Biochemist: The target is a cupin domain-containing protein from Enterobacterales, and the binder is a 74-residue minibinder. Everything here is computed, not measured: a model builds each interface, and scoring that interface predicts the effect on binding. Whether any of these designs really binds is unknown.
Target sequence: MWQDPETGYLRRHVSPGEMPVDLVSVELPANTAVPMPAISYVSRRQLIWVIEGTLTFEAGTSTYEMAAGDCLELGDPADCVFRNKTTQGCRYAVIVLRPA
Starting binder: MRTRIEAETGGRRYLVTLSGERPLTPEEVAEARAMLRALLRQLKNSSARKRARMMRRFLVNAFPAFPPEVRSLN

A model of the two together, with the target as the first chain:
């Protein structure tokens, strides 16, 4: 478990270690934005699956408004922001596919 | 288990510690080191605080099984 001290952004790695897949549970606090550098996504494919609340995901010049149940596959690496514009917490999963 | 990686840009040195149920493999260390060097070059004009913050965010995304610590060495 890792929490970003600046934002309260909380990540839990929940998958077993042997598959080349990481399943990560994320709690993004109300009124919080977390920029992420593009290099994080180089050689990694990811899915974002919103479980509870609303996520505004910004990637490059694109913006995606995601509600509970929505799933997005990340495209080419771009600087991005995970944003919760609401007054309630947001929970989502990140699925990371490691290179073979 | 802890894996330690040093990275630097412009005379600024950082110690990255990745904790997990196992150490990183040599291949994983090489990948992390290369990517951290690339990130630090992109952030050469940023504050040391911003560089450390972005290194941590990169690591939690790219190596999610290994919670990171980042410490400036100078």
């Amino acid at each position: 478990m890792w929490q970003d001290p600046e934002t309260g952004y909380l990540r839990r790695h929940v998958s077993p270690g042997e598959m080349p897949v990481d399943l990560v549970s994320v709690e993004l606090p109300a009124n919080t934005a977390v920029p992420m550098p593009a290099i994080s996504y180089v050689s990694r494919r990811q899915l974002i699956w919103v479980i509870e609340g609303t996520l505004t995901f910004e990637a490059g010049t694109s913006t995606y408004e995601m509600a509970a149940g929505d799933c997005l596959e990340l495209g080419d690496p771009a600087d991005c922001v995970f944003r919760n514009k609401t007054t309630q917490g947001c929970r989502y999963a990140v699925i990371v596919l490691r290179p073979a | 288990m802890r894996t330690r990686i040093e990275a630097e840009t412009g005379g600024r040195r950082y110690l990255v510690t990745l904790s997990g149920e196992r150490p990183l493999t040599p291949e994983e260390v090489a990948e992390a080191r290369a990517m951290l060097r690339a990130l630090l070059r992109q952030l050469k004009n940023s504050s040391a605080r911003k560089r450390a913050r972005m290194m941590r965010r990169f690591l939690v995304n790219a190596f999610p099984a290994f919670p990171p610590e980042v410490r400036s060495l100078n």
How does the starting design sit?

Structural biologist: Mostly through two helices and the short tail after them. On the first helix, the binder's Glu31 forms a salt bridge with the target's Arg44, while Met35 and Leu39 rest against the target's Ile39. On the second, Arg49, Arg53 and Arg57 face the target's acidic Asp4 and Glu6, Phe58 covers Ile39 and Ser40, and Asn61 hydrogen-bonds to Arg11. In the tail, Pro64 and Ala65 touch Asp22, Val24 and His13, and Pro67 and Pro68 lie against Trp2. This is the first parent sequence.

Biochemist: Start with the second helix. Does predicted binding rise after the swap Asn61 to Pro?

Structural biologist: No, it is predicted to fall a long way, so the parent sequence stays. Asn61 hydrogen-bonds to the target's Arg11 and touches Met36 and Ser40. With proline there, the model no longer settles on a reliable placement. A likely reason is that proline has no side-chain amide for polar contacts and fits poorly within a helix.

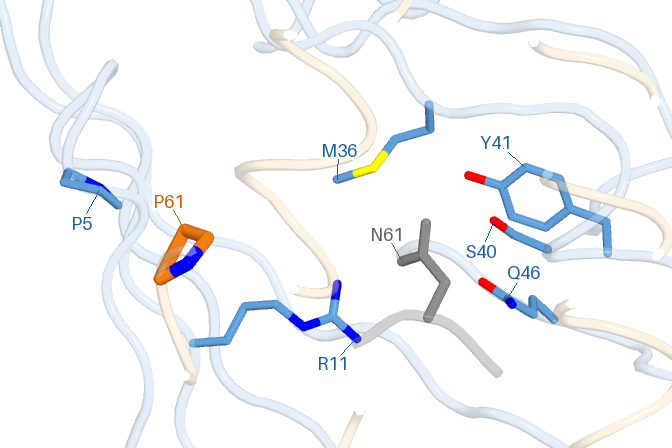
Asn61 to Pro laid onto the earlier design's pose, with the old side chain gray, the new one orange and target residues blue, including Arg11, Met36 and Ser40. Each close-up shows one of several predicted models, with close polar atoms joined by dashes; some don't hold up in repeat predictions, and the text doesn't count them.

Biochemist: Arg57 to Lys keeps the positive charge. Good idea or bad idea for binding?

Structural biologist: Bad idea; the predicted drop is large, and the swap is not kept. Arg57 pairs with the target's Asp4 and Glu6, hydrogen-bonds to the backbone of Pro35 and lies along Val34 and Met36. The lysine candidate has no dependable modelled pose. Lysine's smaller charged group may not sustain as many contacts at once, though that hardly explains so big a fall.

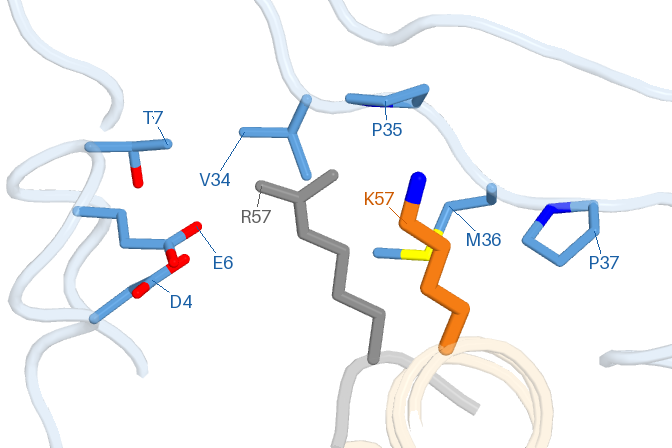
Arg57 to Lys, shown with target residues Asp4, Glu6, Val34, Pro35 and Met36.

Biochemist: Could you tell me how binding shifts, if at all, with Arg37 to Lys on the first helix?

Structural biologist: It doesn't shift noticeably in the prediction, so the parent sequence is unchanged. Neither the arginine nor the lysine makes a steady contact with the target. Since the charge is also kept, there is probably little at the interface for this swap to alter.

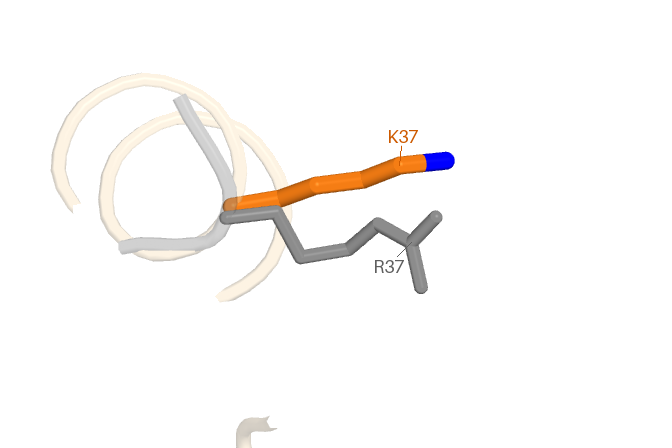
Arg37 to Lys, with no target residue close enough to be drawn.

Biochemist: Now three swaps together: Arg49 to Ile, Val60 to Trp and Asn61 to Phe. Do they improve complementarity with the target?

Structural biologist: No, binding is predicted to worsen, and none of the three is carried forward. The parent's Arg49 pairs with the target's Glu6, Val60 touches Trp2 and Arg11, and Asn61 hydrogen-bonds to Arg11. The new interface isn't modelled with confidence. Isoleucine cannot replace a charge pair and phenylalanine cannot hydrogen-bond through its side chain, which may contribute, but the trial can't separate the three.

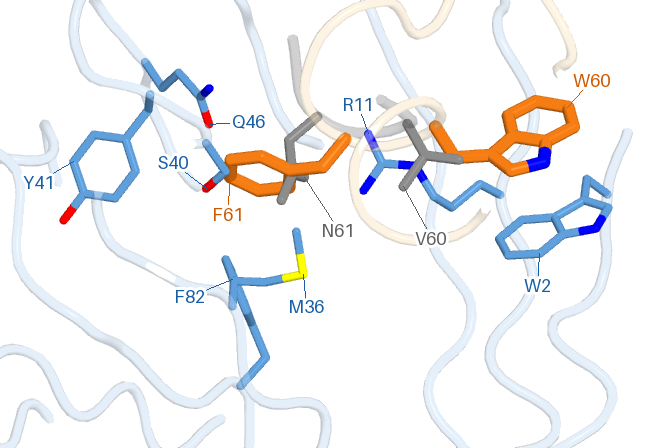
Asn61 to Phe and Val60 to Trp, with target residues Trp2, Arg11, Met36 and Ser40 among those drawn.

Biochemist: Next, a group of four: Pro23 to Leu, Met35 to Lys, Phe58 to Leu and Val60 to Ala. Does predicted binding rise?

Structural biologist: Yes, it rises clearly, and all four swaps enter the parent sequence. Lys35 still lies against the target's Ile39 and adds a hydrogen bond to the backbone of Val42, though it sits near the like-charged Arg44. Leu58 keeps Phe58's contacts with Ile39 and Ser40. Ala60 keeps Trp2 but gives up Arg11, while residue 23 touches nothing. The new polar contact at Lys35 may help, but the gain belongs to the group.

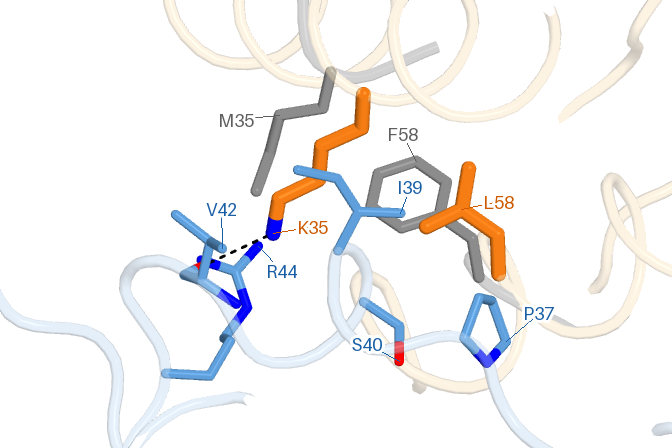
Met35 to Lys and Phe58 to Leu, shown with target residues Ile39, Ser40, Val42 and Arg44.

Biochemist: On that new parent sequence, Arg49 to Asn, Pro64 to Asn and Ala65 to Asn: good idea or bad idea?

Structural biologist: Bad idea; predicted binding drops sharply, and the parent sequence stands. Arg49 pairs with the target's Glu6, Pro64 rests on Asp22 and Val24, and Ala65 touches His13. No trustworthy pose emerges for the candidate. Asparagine is uncharged, so the salt bridge to Glu6 cannot survive, which is one plausible cost among three.

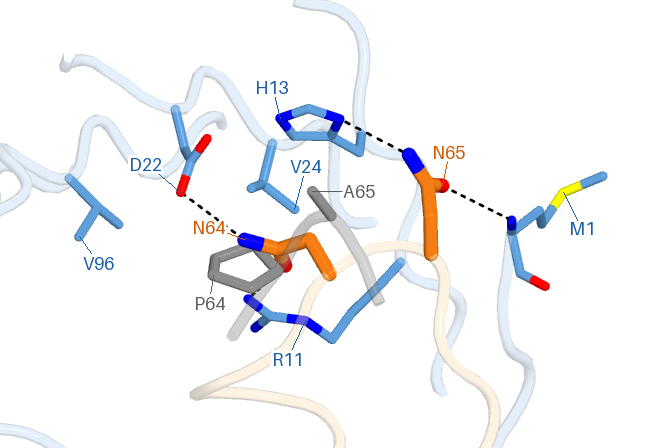
Pro64 to Asn and Ala65 to Asn, with target residues His13, Asp22 and Val24 among those drawn.

Biochemist: How does binding shift, if at all, with Lys35 to Phe, Leu58 to Phe, Ala60 to Pro and Phe63 to Trp?

Structural biologist: It shifts strongly downward in the prediction, so all four are dropped. Lys35 bonds to the target's Val42 backbone, Leu58 covers Ile39 and Ser40, Ala60 touches Trp2, and Phe63 at most grazes Arg44. The model finds no secure placement for the candidate. Phenylalanine at 35 loses the polar group that makes the Val42 bond, and proline at 60 may disturb the helix, but the shares are unknown.

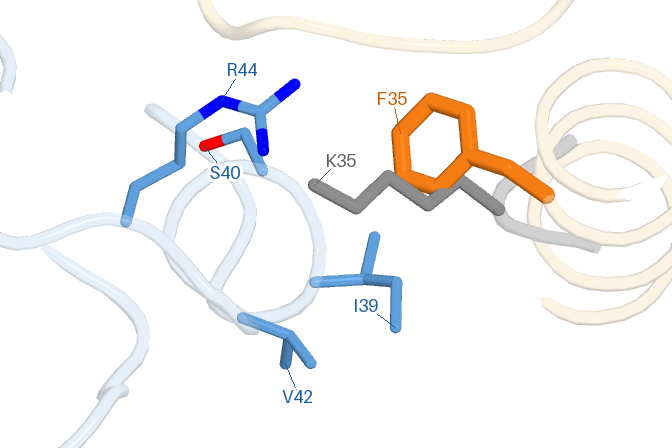
Lys35 to Phe laid onto the earlier design's pose, with target residues Ile39, Ser40, Val42 and Arg44.

Biochemist: Does the set Arg53 to His, Arg57 to Lys, Leu58 to His and Pro67 to Trp improve complementarity?

Structural biologist: No, the prediction is much worse, and nothing is kept. In the parent sequence, Arg53 lies against the target's Glu6, Arg57 pairs with Asp4, Leu58 covers Ile39 and Ser40, and Pro67 meets Trp2. The candidate's pose is unreliable. Polar histidine is probably a poor replacement for leucine beside Ile39, but four changes at once hide the main cause.

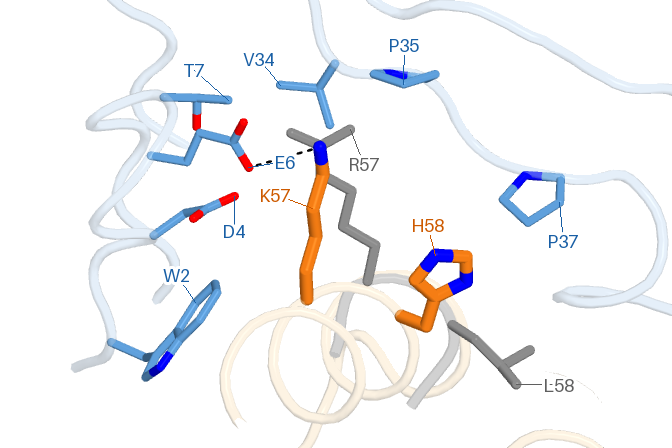
Arg57 to Lys and Leu58 to His, with target residues Trp2, Asp4, Glu6 and Val34 among those drawn.

Biochemist: Take the tail alone. Does predicted binding rise after Pro67 to Ala?

Structural biologist: Yes, it rises clearly, and Ala67 joins the parent sequence. Both residues touch the target's Trp2, so that contact survives the loss of bulk. Elsewhere, the binder's Asn61 gains contact with Met36. The smaller side chain may simply fit more easily here, though the contacts don't fully account for the gain.

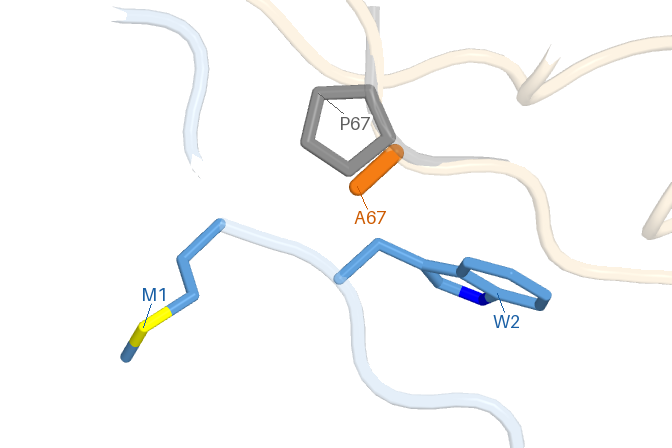
Pro67 to Ala, shown with target residues Met1 and Trp2.

Biochemist: Ala62 to Val, Pro64 to Gln, Ala65 to Ser and Ala67 to Arg: good idea or bad idea for binding?

Structural biologist: Bad idea; binding is predicted to drop, and the parent sequence stays. The residue at 62 still touches the target's Ser40 but loses its backbone hydrogen bond to Arg44. Gln64 keeps Asp22 and Val24, reaches Val96, and adds a backbone bond to Arg11. Residues 60 and 66 gain similar bonds to Arg11, Ser65 still touches His13, and Arg67 still touches Trp2. The contact changes therefore don't explain the loss.

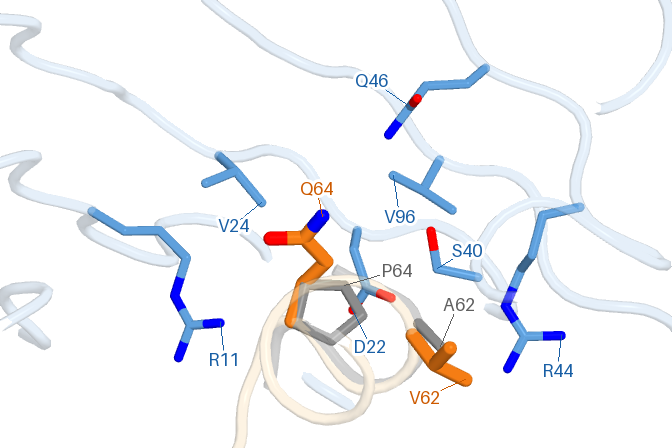
Pro64 to Gln and Ala62 to Val, with target residues Arg11, Asp22, Val24, Ser40 and Arg44 among those drawn.

Biochemist: What happens to binding, if anything, with Leu58 to Phe, Asn61 to Pro and Ala62 to Thr?

Structural biologist: It shifts far downward in the prediction, and the three swaps are discarded. The parent's Asn61 now hydrogen-bonds to the target's Ser40 and Tyr41, next to Leu58 on Ile39 and Ala62's backbone bond to Arg44. The candidate has no pose worth trusting. Proline again removes the side-chain amide at 61, a likely contributor, though not one this trial isolates.

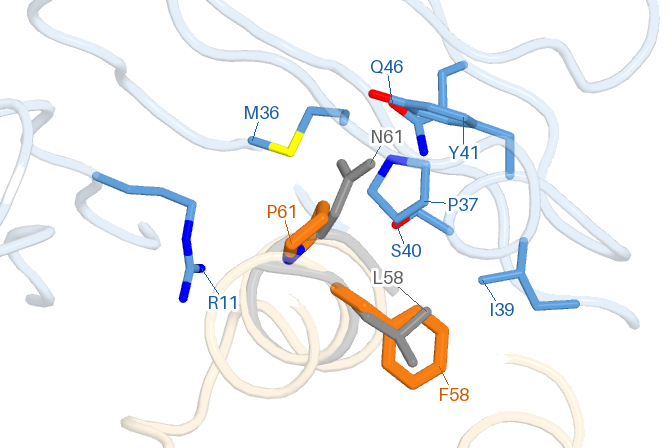
Asn61 to Pro and Leu58 to Phe, with target residues Met36, Ile39, Ser40 and Tyr41 among those drawn.

Biochemist: Does Pro68 to Asn improve complementarity at the tail?

Structural biologist: No, binding is predicted to worsen greatly, so Pro68 remains. It lies against the target's Trp2, and with asparagine the modelled interface loses its certainty. A polar side chain is probably a weaker partner for that large aromatic ring.

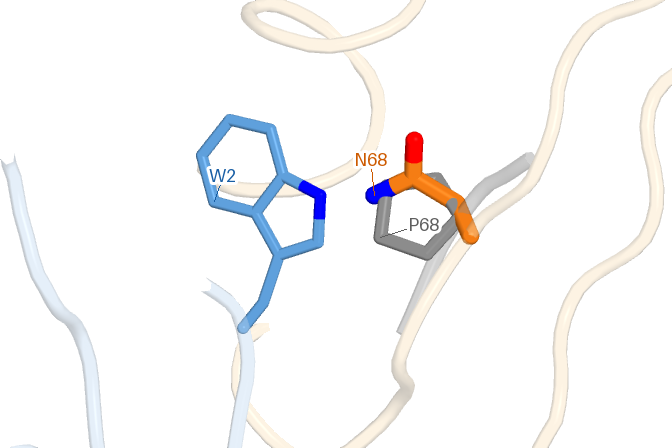
Pro68 to Asn laid onto the earlier design's pose, with target residue Trp2.

Biochemist: Does predicted binding rise after Ala60 to Glu?

Structural biologist: No, it falls, and Ala60 is retained. That is despite apparent gains: Glu60 keeps the target's Trp2, touches Arg11 and makes a backbone hydrogen bond to it. The contacts alone don't explain the result. One possibility is that placing a charged group beside Trp2 costs more than the extra contacts return.

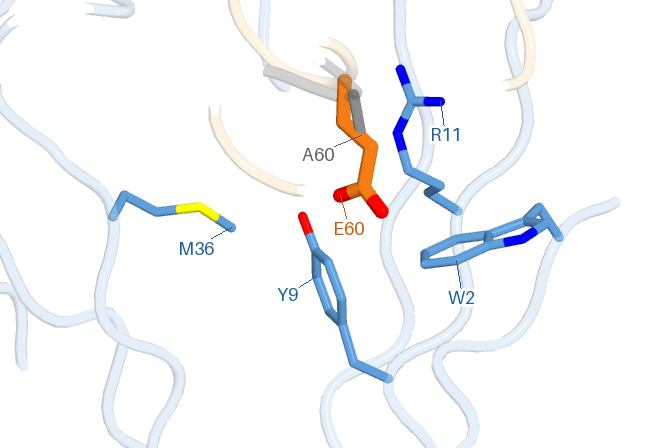
Ala60 to Glu, shown with target residues Trp2, Tyr9, Arg11 and Met36.

Biochemist: Glu31 to Asp, Arg53 to Ala, Arg57 to Ala and Pro64 to Lys, all together: good idea or bad idea?

Structural biologist: Bad idea; the predicted drop is large, and the parent sequence is untouched. Glu31 pairs with the target's Arg44, Arg53 with Glu6 and Arg57 with Asp4, while Pro64 rests on Asp22 and Val24. The candidate's placement is uncertain. Two alanines remove two positive charges facing an acidic patch, which plausibly hurts, though the other swaps may matter too.

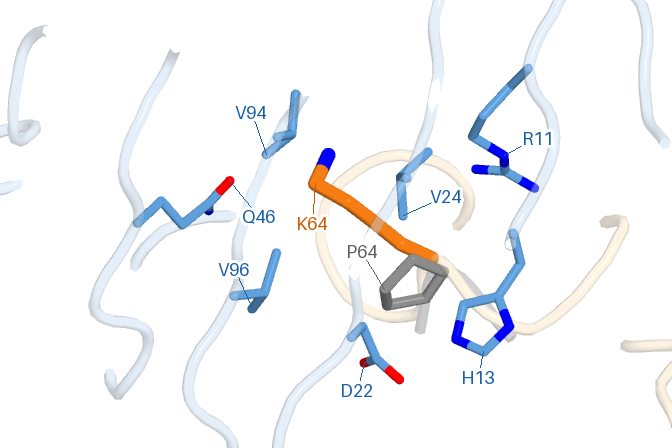
Pro64 to Lys, with target residues Arg11, His13, Asp22 and Val24 among those drawn.

Biochemist: How does binding shift, if at all, with Glu31 to Arg, Leu39 to Met, Ala60 to Phe and Phe63 to Tyr?

Structural biologist: It shifts sharply downward in the prediction, and none of these is kept. Glu31 forms a salt bridge with the target's Arg44, Leu39 touches Pro37 and Ile39, and Ala60 meets Trp2. The model can't place the candidate reliably. Arginine at 31 would set like charges facing each other, a probable penalty within a mixed set.

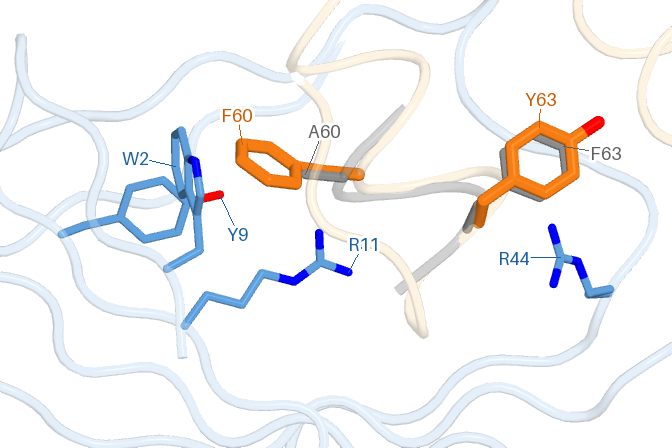
Ala60 to Phe and Phe63 to Tyr, shown with target residues Trp2, Tyr9, Arg11 and Arg44.

Biochemist: Does the trio Arg56 to Met, Arg57 to Asn and Ala65 to Arg improve complementarity?

Structural biologist: Yes, by a large predicted margin, and all three become part of the parent sequence. Met56 still touches the target's Trp2. Asn57 loses the salt bridge to Asp4 but keeps the hydrogen bond to Pro35's backbone, and the binder's Arg53 now pairs with Asp4. Arg65 gains a salt bridge with Asp22 and a bond to Gly17's backbone. That new charge pair is a plausible source of benefit, but the trio shares the credit.

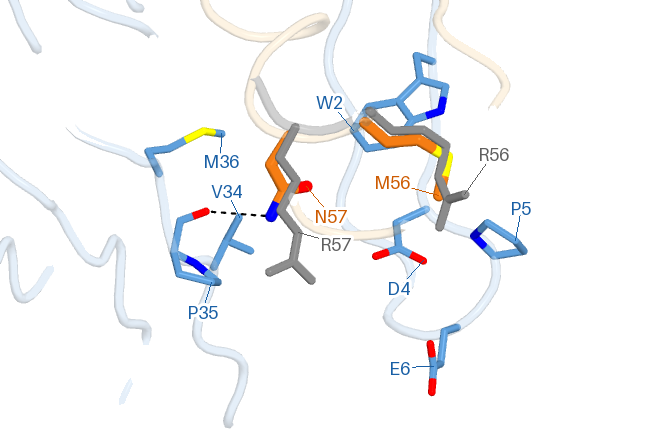
Arg57 to Asn and Arg56 to Met, with target residues Trp2, Asp4, Pro35 and Met36 among those drawn.

Biochemist: From there, does predicted binding rise after Lys35 to Met, Asn57 to Arg, Ala60 to Val and Arg65 to Ala?

Structural biologist: No, it falls steeply, and the parent sequence is kept. Met35 loses the bond to the target's Val42 backbone, and Ala65 loses Asp22 and Gly17. Arg57 regains Asp4, but Arg53 gives it up. Val60 adds only a touch on Arg11. Losing the Asp22 charge pair probably hurts, though no single swap can be blamed.

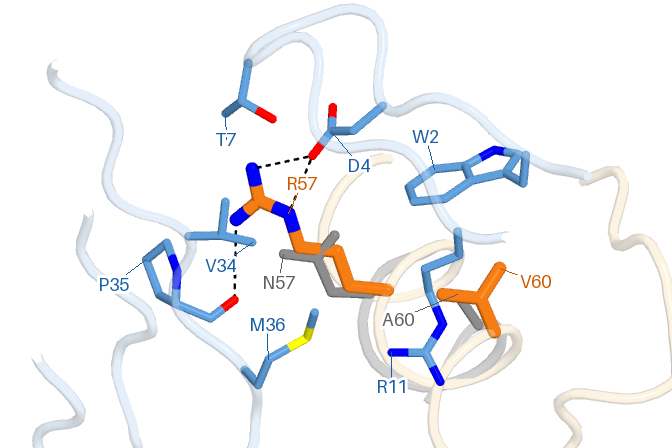
Asn57 to Arg and Ala60 to Val, with target residues Trp2, Asp4, Arg11, Val34 and Pro35 among those drawn.

Biochemist: And Asn61 to Pro on this parent sequence: good idea or bad idea?

Structural biologist: Bad idea; predicted binding drops heavily, so Asn61 stays. Here it hydrogen-bonds to the target's Ser40 and Gln46 and touches Tyr41. Pro61 keeps Met36 and meets Arg11, but those polar bonds go. Leu58 gains a backbone bond to Ser40, evidently not enough to compensate. The missing side-chain amide is the likeliest reason.

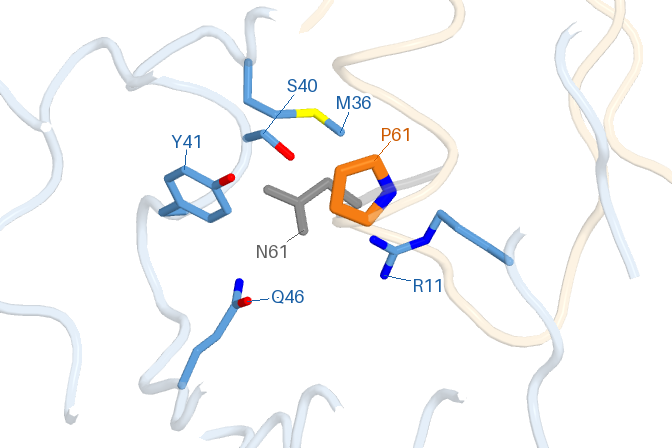
Asn61 to Pro, shown with target residues Arg11, Met36, Ser40, Tyr41 and Gln46.

Biochemist: So which sequence comes out best overall?

Structural biologist: The parent sequence that already carries Met56, Asn57 and Arg65, along with Leu23, Lys35, Leu58, Ala60 and Ala67. It is predicted to bind far better than the starting design, and its modelled interface is confident.
Best binder: MRTRIEAETGGRRYLVTLSGERLLTPEEVAEARAKLRALLRQLKNSSARKRARMMMNLLANAFPRFAPEVRSLN

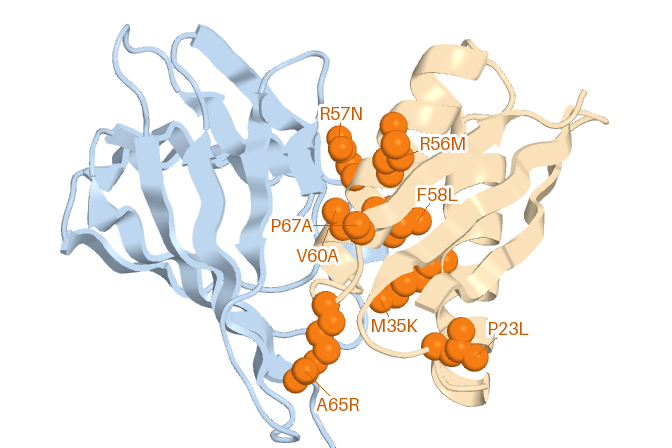
The whole final complex, with the target pale blue, the binder pale orange and the side chains that differ from the start as orange spheres.

Biochemist: What does this target want from a binder, then?

Structural biologist: The predictions favor a few kinds of side chain, each in its place. Position 61 wants asparagine, for its polar contacts around Ser40; proline fails there even as a lone swap. Near Trp2, they favor small or nonpolar residues: alanine at 67 beats proline, proline at 68 beats asparagine, and alanine at 60 beats glutamate, all in single swaps.

Charge should answer charge. Arg49 and Arg53 suit the acidic Glu6 and Asp4, Arg65 suits Asp22, and Glu31 suits Arg44. Those positions were changed only in groups, so their individual worth is less certain. The same doubt covers Lys35, which reaches Val42's backbone, Leu58 against Ile39, and Pro64 by Val24.

Position 57 is the subtle one. Lysine loses badly to arginine in the starting design, yet asparagine sits in the best sequence, alongside Met56 and Arg65. So judge it together with its neighbors. What to avoid is proline at 61, a polar residue at 68, a charge at 60, and, more tentatively, giving up the charge pairs. Position 37 makes no steady contact, and its one conservative swap changes little.